# Designing a nanobody against a SecY-interacting protein

The target was the SecY-interacting protein from Oceanospirillaceae, possibly a single domain of it. All structures here were computed rather than measured, so every effect on binding is a prediction.

Target sequence: MTQSASTAQALDRFIDRVLEHQLQQAGRLPLIAFDTQWRSDCYQSEADAGTPTQWRPVRQADISDLFERIGLALEQPIHPDIVTFYSRYWSDPLPALHQSDRLTLLQLWNPEDGERLRSNLLGHALMKTRQKQPLTLFFATTEPDDMFISLNNNDGSVWLEAPGKKPLRKIADSLTAFLDALQPDTLQDQE

Starting nanobody: QVQLVESGGGLVQAGDSLRLSCAASGRMTGILALGWFRQAPGKERERVASISTASGSTDYADSVKGRFTISRDNAKRTLYLQMNTLKPEDTAVYYCAAKYFLFYDYWGQGTQVTVSS

A model of the two together, with the target as the first chain:
Amino acid sequence: MTQSASTAQALDRFIDRVLEHQLQQAGRLPLIAFDTQWRSDCYQSEADAGTPTQWRPVRQADISDLFERIGLALEQPIHPDIVTFYSRYWSDPLPALHQSDRLTLLQLWNPEDGERLRSNLLGHALMKTRQKQPLTLFFATTEPDDMFISLNNNDGSVWLEAPGKKPLRKIADSLTAFLDALQPDTLQDQE
Amino acid sequence: QVQLVESGGGLVQAGDSLRLSCAASGRMTGILALGWFRQAPGKERERVASISTASGSTDYADSVKGRFTISRDNAKRTLYLQMNTLKPEDTAVYYCAAKYFLFYDYWGQGTQVTVSS
């Protein structure tokens, strides 16, 4: 399983900006209802079910075989930038801005969320194969959510895509460059 | 996992209005969009309308623009589809659905809407 040191560092820098922005704008960490049946290390305290509870992105501690299994299913290794992007933190999705355009970075809340991601990545990859297009791996959605942002598995370039079409426009040379260009947006409380 | 339950379907006349409701319960964390889909006999399921959970931005299929309105009430965890000026072509089973990543993976059981001429 290959990871990317440059993308790990870029993601760490972005998460720092997210937390600094959140404390500047809201004065506290965001709240999400505590779900005793959907646990996450992101919760900053234990609480009764349904209680608004502070959360933050936190580093993943355990090694997962998720992307090894995805690579085996697709018969090619997954680009290290994508492996790093989804394997470094637990988090709710993160709003951000790229050149003033709003987007939402996808993340994994807990290990069980990883299986849902696997199913979606495999479904996307199957569609690319049927359309005889290069494999891309999504990692963000746009606002409105009719498009998404993906990484080309061959060269690591970052693209805007719409479902059922070939990639529309290259927006960065790498995931590292893309993440370093992001500005954080304020995390909203979730019920 | 999220559970979705549709209600409000029925038999109506062309030109009538009808409002569908979708009650959401269970796992709400991570939902990026909610949507209404429909499937007529012998046809593929199609997206009718969707709403972003982050911004509230909406999107509609061309066939329903100006006639249908999607909305949600976060406090009640309910998604609505207001259907005005109904046509026989709107006859279908209507489904509520949730998207966590790229695809709508979680679906209700559907509610039948039948529009007679």

Numbering is sequential along each chain and follows no antibody scheme. In the starting model, the binder's CDR3 laid Phe101 and Leu102 on a largely hydrophobic target patch including Leu106, Leu117, Phe138 and Phe148, and hydrogen-bonded to target Arg116 and Asn120. CDR1 rested against target Trp38 and Pro93, while CDR2 and binder Lys99 faced an acidic target loop, Glu143 to Asp146. Each round modified the incumbent, the best design so far, and only an improvement was carried forward.

## Round 1

Changing threonine 29 to glycine and lysine 99 to methionine left the ranking about the same. Position 29 gave up its packing against target Ile32, Trp38 and Trp109, and position 99 its salt bridge to target Asp145. Binder Arg27 picked up target Asp92 and Trp109, which may have compensated.

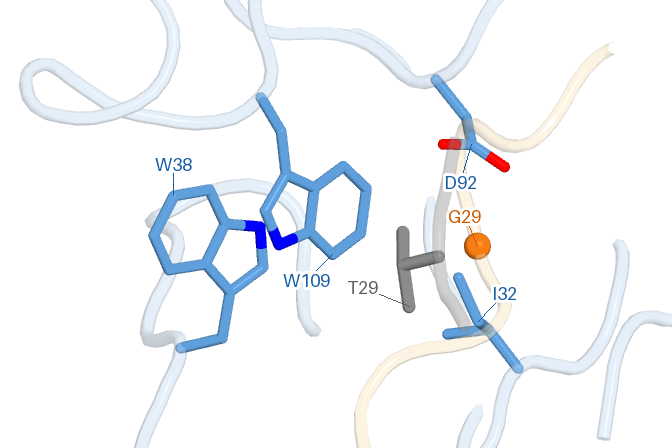
Threonine 29 to glycine near target Ile32, Trp38 and Trp109, with the old side chain gray, the new residue orange and the target blue. These views use one predicted model apiece and draw its polar contacts as dashes; only those that persist from model to model count as bonds in the text.

## Round 2

Serine 50 to alanine with phenylalanine 101 to methionine scored level with the incumbent. The serine had only grazed target Asp145. Methionine reached fewer residues than the ring but kept target Leu106, Leu117 and Phe138, suggesting that a flexible hydrophobic side chain could serve here.

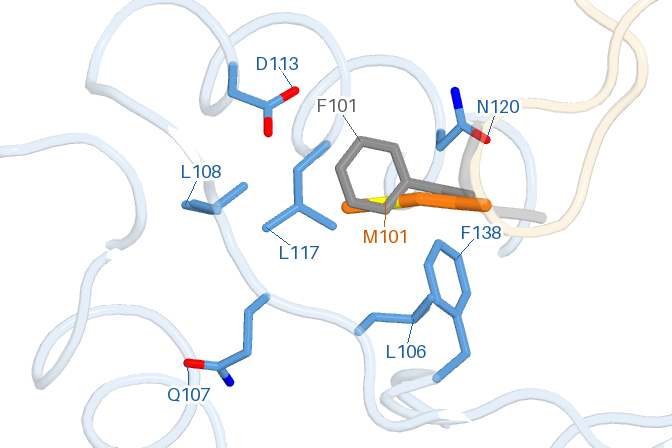
Phenylalanine 101 to methionine among target Leu106, Leu117 and Phe138.

## Round 3

With alanine 33 to histidine, serine 52 to lysine and lysine 99 to tyrosine, the design ranked far worse. The new histidine and lysine both engaged target Asp146, but the tyrosine made no lasting contact and the pose shifted. Since losing binder Lys99 had been tolerated before, added bulk beside the acidic loop seems the likelier cause.

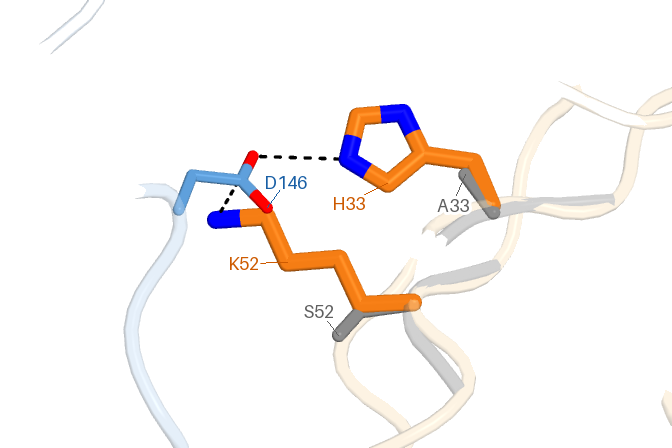
Serine 52 to lysine and alanine 33 to histidine near target Asp146, with the old binder superposed on the new pose.

## Round 4

The predicted effect of arginine 27 to tyrosine and serine 52 to alanine was neutral. Tyrosine lay against target Trp38 as arginine had, and alanine, like serine, only brushed target Glu143.

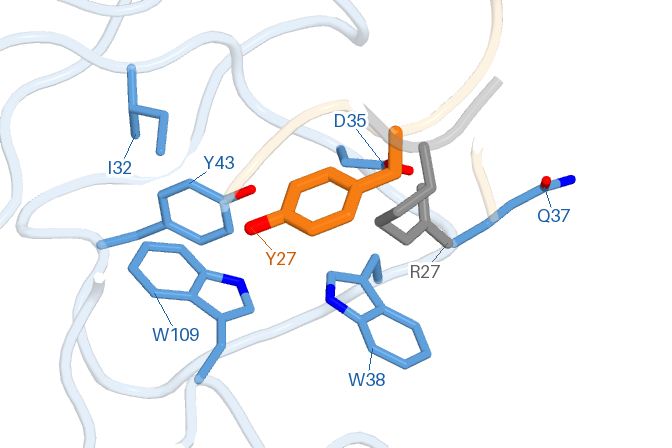
Arginine 27 to tyrosine beside target Asp35, Gln37 and Trp38.

## Round 5

Glycine 30 to alanine and tyrosine 104 to leucine gave a poorer predicted binder. Alanine gained contacts with target Asp92 and Pro93, while position 104 lost its light touch on target Asp145. Elsewhere, binder Leu102 let go of target Asn120 and His124, but that also happened in neutral rounds, so the contacts leave the drop unexplained.

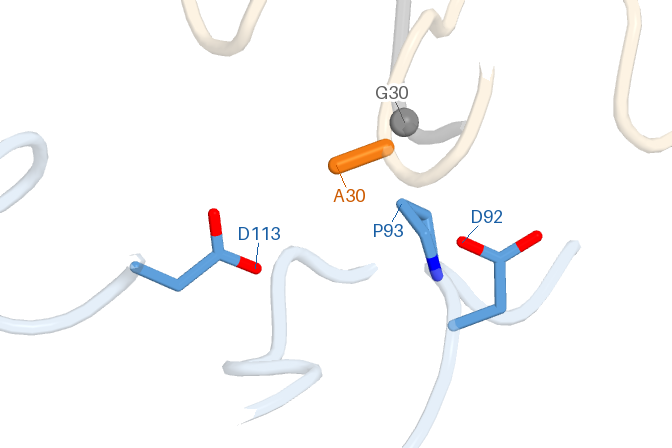
Glycine 30 to alanine near target Asp92 and Pro93.

## Round 6

Serine 52 to asparagine, tyrosine 100 to phenylalanine and phenylalanine 103 to leucine hardly moved the ranking. The ring at 100 met target Arg116 even without a hydroxyl. Leucine kept the backbone hydrogen bond to target Asn120 but shed the packing along that helix, which thus appeared dispensable.

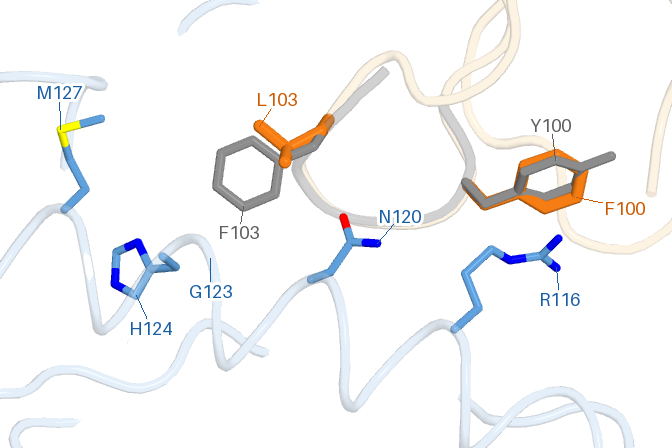
Phenylalanine 103 to leucine and tyrosine 100 to phenylalanine along target Arg116, Asn120, His124 and Met127.

## Round 7

Methionine 28 to threonine, leucine 32 to isoleucine and phenylalanine 103 to leucine ranked better, making this the incumbent. The new isoleucine kept target Pro93 and Leu106 and added Thr141, while positions 28 and 103 made no persistent contact. Its β-branched shape may have fitted better, though no substitution was isolated and binder Arg72 also gained a hydrogen bond to target Gln190.

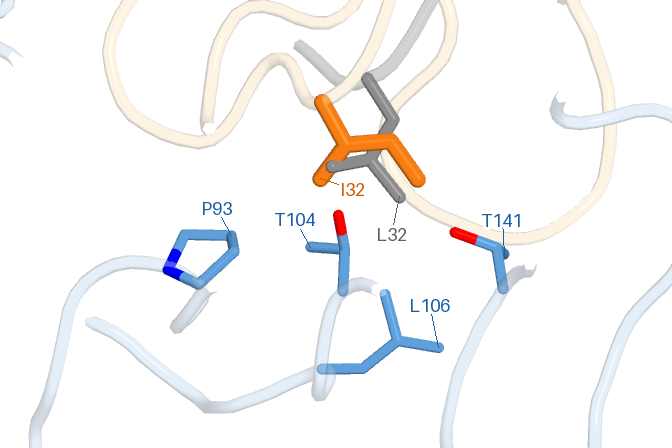
Leucine 32 to isoleucine among target Pro93, Leu106 and Thr141.

## Round 8

Threonine 53 to histidine, serine 57 to histidine and tyrosine 104 to arginine scored below the incumbent. Binder His53 added contact with target Gln190, but position 57 traded a hydrogen bond to target Glu143 for packing against Arg102. At target Asp145, a salt bridge replaced the tyrosine's hydrogen bond and packing, perhaps a poor exchange given the cost of desolvating charges.

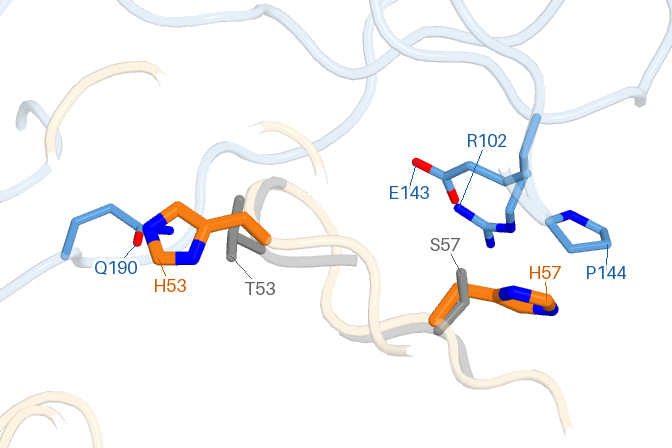
Threonine 53 to histidine and serine 57 to histidine near target Arg102, Glu143 and Gln190.

## Round 9

After arginine 27 to histidine and phenylalanine 101 to tyrosine, the modelled interaction was essentially unchanged. Histidine stayed on target Trp38 and swapped a salt bridge with Asp113 for a hydrogen bond to Asp35. Tyrosine preserved the ring's packing and hydrogen-bonded to target Asp113, with no evident net gain.

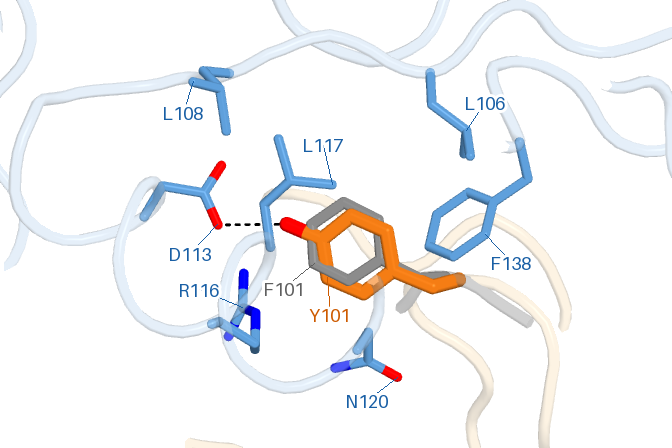
Phenylalanine 101 to tyrosine among target Leu106, Asp113 and Phe138.

## Round 10

Threonine 53 to isoleucine, tyrosine 100 to phenylalanine and phenylalanine 101 to tyrosine ranked alongside the incumbent. Isoleucine met target Gln190 through packing in place of a backbone hydrogen bond. Both rings stayed against target Arg116, suggesting that their hydroxyls mattered little.

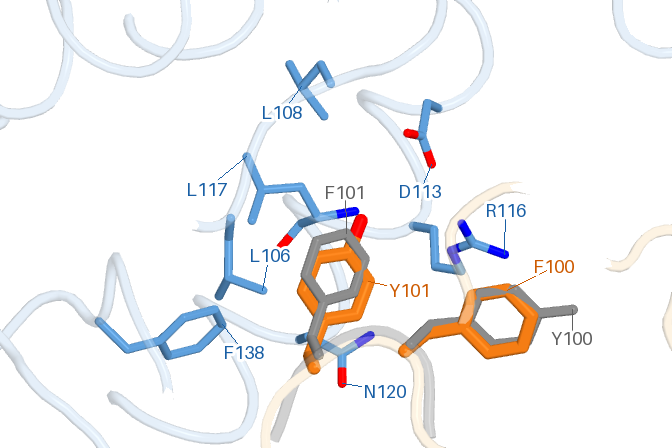
Phenylalanine 101 to tyrosine and tyrosine 100 to phenylalanine near target Arg116, Leu117 and Phe138.

## Round 11

Serine 52 to threonine and alanine 54 to asparagine made a better predicted binder, and both were carried forward. Threonine kept the hydrogen bond to target Glu143 and extended its packing to Pro144 and Asp145, while asparagine stayed on target Pro95. Binder Ala33 and Ser50 also engaged target Asp145. Adding a methyl while keeping the hydroxyl plausibly tightened the fit, although neither substitution was tested alone.

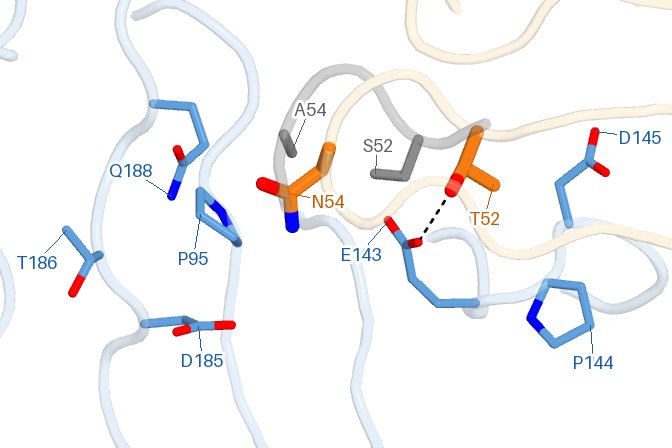
Alanine 54 to asparagine and serine 52 to threonine near target Pro95, Glu143, Pro144 and Asp145.

## Round 12

Isoleucine 32 to phenylalanine, aspartate 59 to glutamate and leucine 103 to isoleucine scored far below the incumbent. Position 32 left target Pro93 for Thr104, the glutamate leaned on target Pro144, and position 103 lost its backbone hydrogen bond to target Asn120. Binder Thr52 also lost its bond to target Glu143, so the larger side chains may have disturbed the fit against the loop.

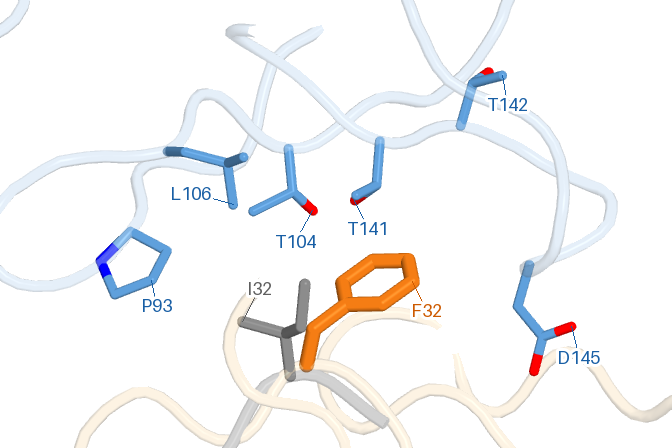
Isoleucine 32 to phenylalanine among target Pro93, Thr104 and Thr141.

## Round 13

For serine 50 to arginine, aspartate 59 to tyrosine and tyrosine 106 to arginine, the predicted effect was strongly negative. Binder Arg50 formed a salt bridge with target Asp145, but binder Ala33, Thr52 and position 59 lost packing on that loop. At 106, a positive charge beside target Arg116 replaced a hydrogen bond and packing. Crowding and repulsion could both have contributed.

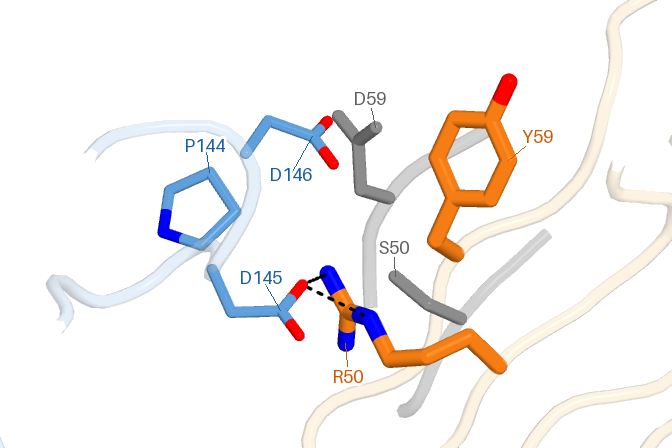
Serine 50 to arginine and aspartate 59 to tyrosine beside target Pro144, Asp145 and Asp146.

## Round 14

Leucine 102 to isoleucine with tyrosine 104 to arginine ranked worse. Isoleucine retained the leucine's contacts, while arginine again turned a hydrogen bond to target Asp145 into a salt bridge. Every design lacking binder Tyr104 had fallen back, which implicates that position without proving it.

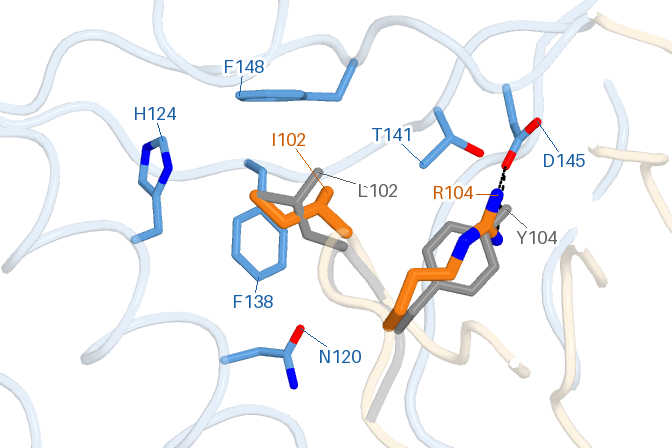
Leucine 102 to isoleucine and tyrosine 104 to arginine near target Phe138, Asp145 and Phe148.

## Round 15

With arginine 27 to lysine, phenylalanine 101 to tyrosine and aspartate 105 to threonine, the modelled interaction got weaker. Lysine kept target Trp38 but lost Asp35 and Gln37. Hydrogen bonds from position 105 to target Asn120 and from binder Tyr106 to target Arg116 also disappeared. Tyrosine at 101 had been tolerated, so these polar losses are the likelier explanation.

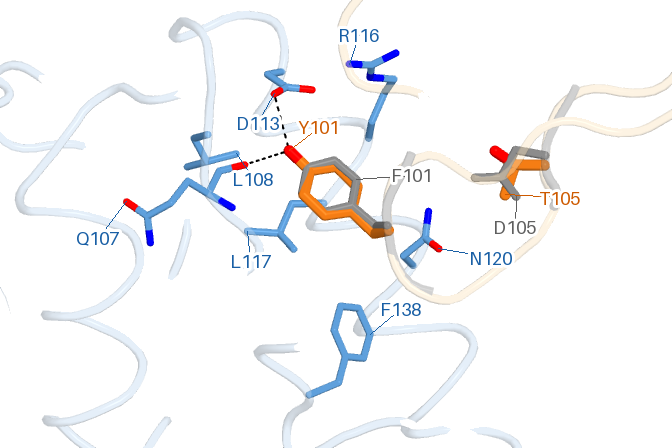
Phenylalanine 101 to tyrosine and aspartate 105 to threonine near target Asp113, Arg116 and Asn120.

## Round 16

Threonine 29 to serine, aspartate 59 to glutamate and leucine 102 to aspartate produced a poorer predicted binder. Serine loosened the contact with target Ile32, and glutamate still faced the like charge of target Asp146. The new aspartate lost target His124 and Phe148, and its charge probably suited that aromatic patch badly.

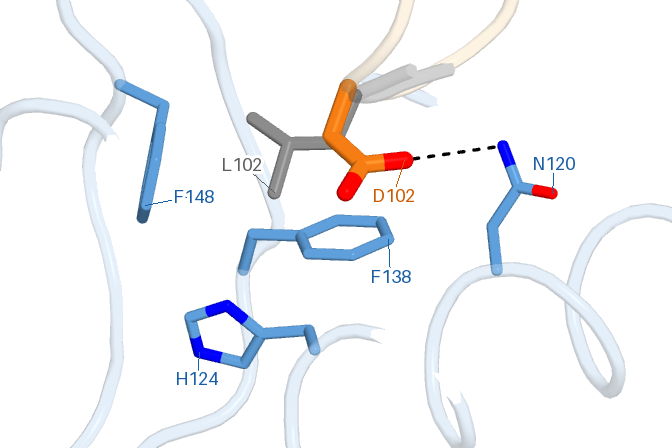
Leucine 102 to aspartate among target His124, Phe138 and Phe148.

## Round 17

Glycine 30 to alanine, asparagine 54 to aspartate and aspartate 105 to arginine ranked far worse. Previously, binder Asn54 had rested on target Pro95 and binder Asp105 had hydrogen-bonded to target Asn120. The variant could not be placed reliably, so there were no new contacts to explain the result.

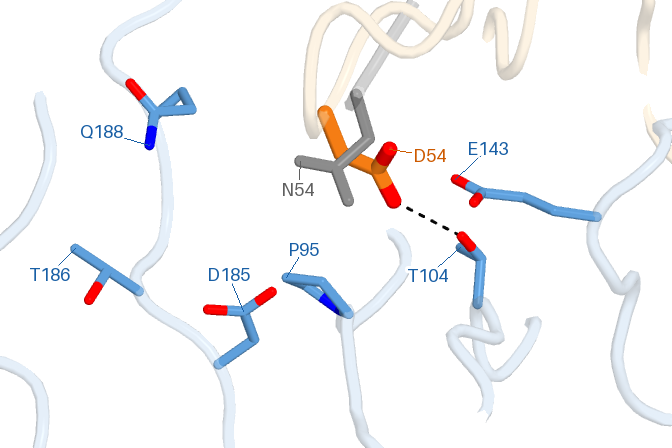
Asparagine 54 to aspartate, shown with target Pro95, Glu143 and Asp185.

## Round 18

Threonine 52 to leucine and leucine 102 to asparagine had a negative predicted effect. Position 52 lost its hydrogen bond to target Glu143 and its packing on Pro144. Asparagine, like aspartate before it, lost target His124 and Phe148, suggesting that even an uncharged polar group fitted poorly at 102.

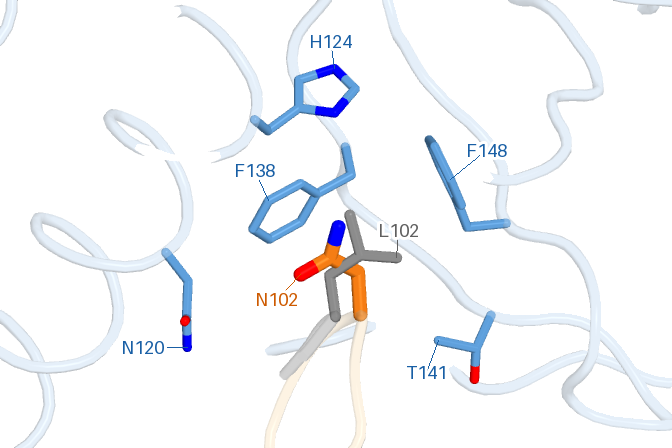
Leucine 102 to asparagine among target His124, Phe138 and Phe148.

## The final design and what the target wants

The best design came from round 11 and ranked far better than the start, with a confidently predicted interface. It carried methionine 28 to threonine, leucine 32 to isoleucine, serine 52 to threonine, alanine 54 to asparagine and phenylalanine 103 to leucine.

Final nanobody: QVQLVESGGGLVQAGDSLRLSCAASGRTTGIIALGWFRQAPGKERERVASITTNSGSTDYADSVKGRFTISRDNAKRTLYLQMNTLKPEDTAVYYCAAKYFLLYDYWGQGTQVTVSS

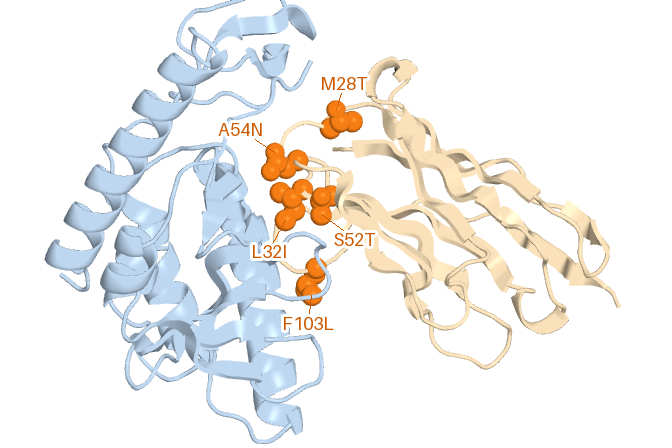
The final complex, with the target pale blue, the binder pale orange and side chains that differ from the start as orange spheres.

Because substitutions always came in groups, the preferences at single positions are inferences. The predictions favor a hydrophobic CDR3 tip on the patch around target Phe138: phenylalanine, tyrosine or methionine at binder position 101 and leucine at 102, with no need for a ring at 103. Beside it, they favor binder Tyr104, Asp105 and Tyr106, hydrogen-bonded to target Asp145, Asn120 and Arg116 respectively.

Elsewhere they favor compact side chains, with binder Ile32 against target Pro93 and Thr141, binder Asn54 on target Pro95, and binder Ala33, Ser50 and Thr52 along the acidic loop. They disfavor polar residues at 102, arginine at 104 to 106, and bulk at 32, 33 or 50. Close fit appears to matter more than charge matching, since every design that added a lysine or arginine against the acidic loop gained a salt bridge and was still a poorer predicted binder.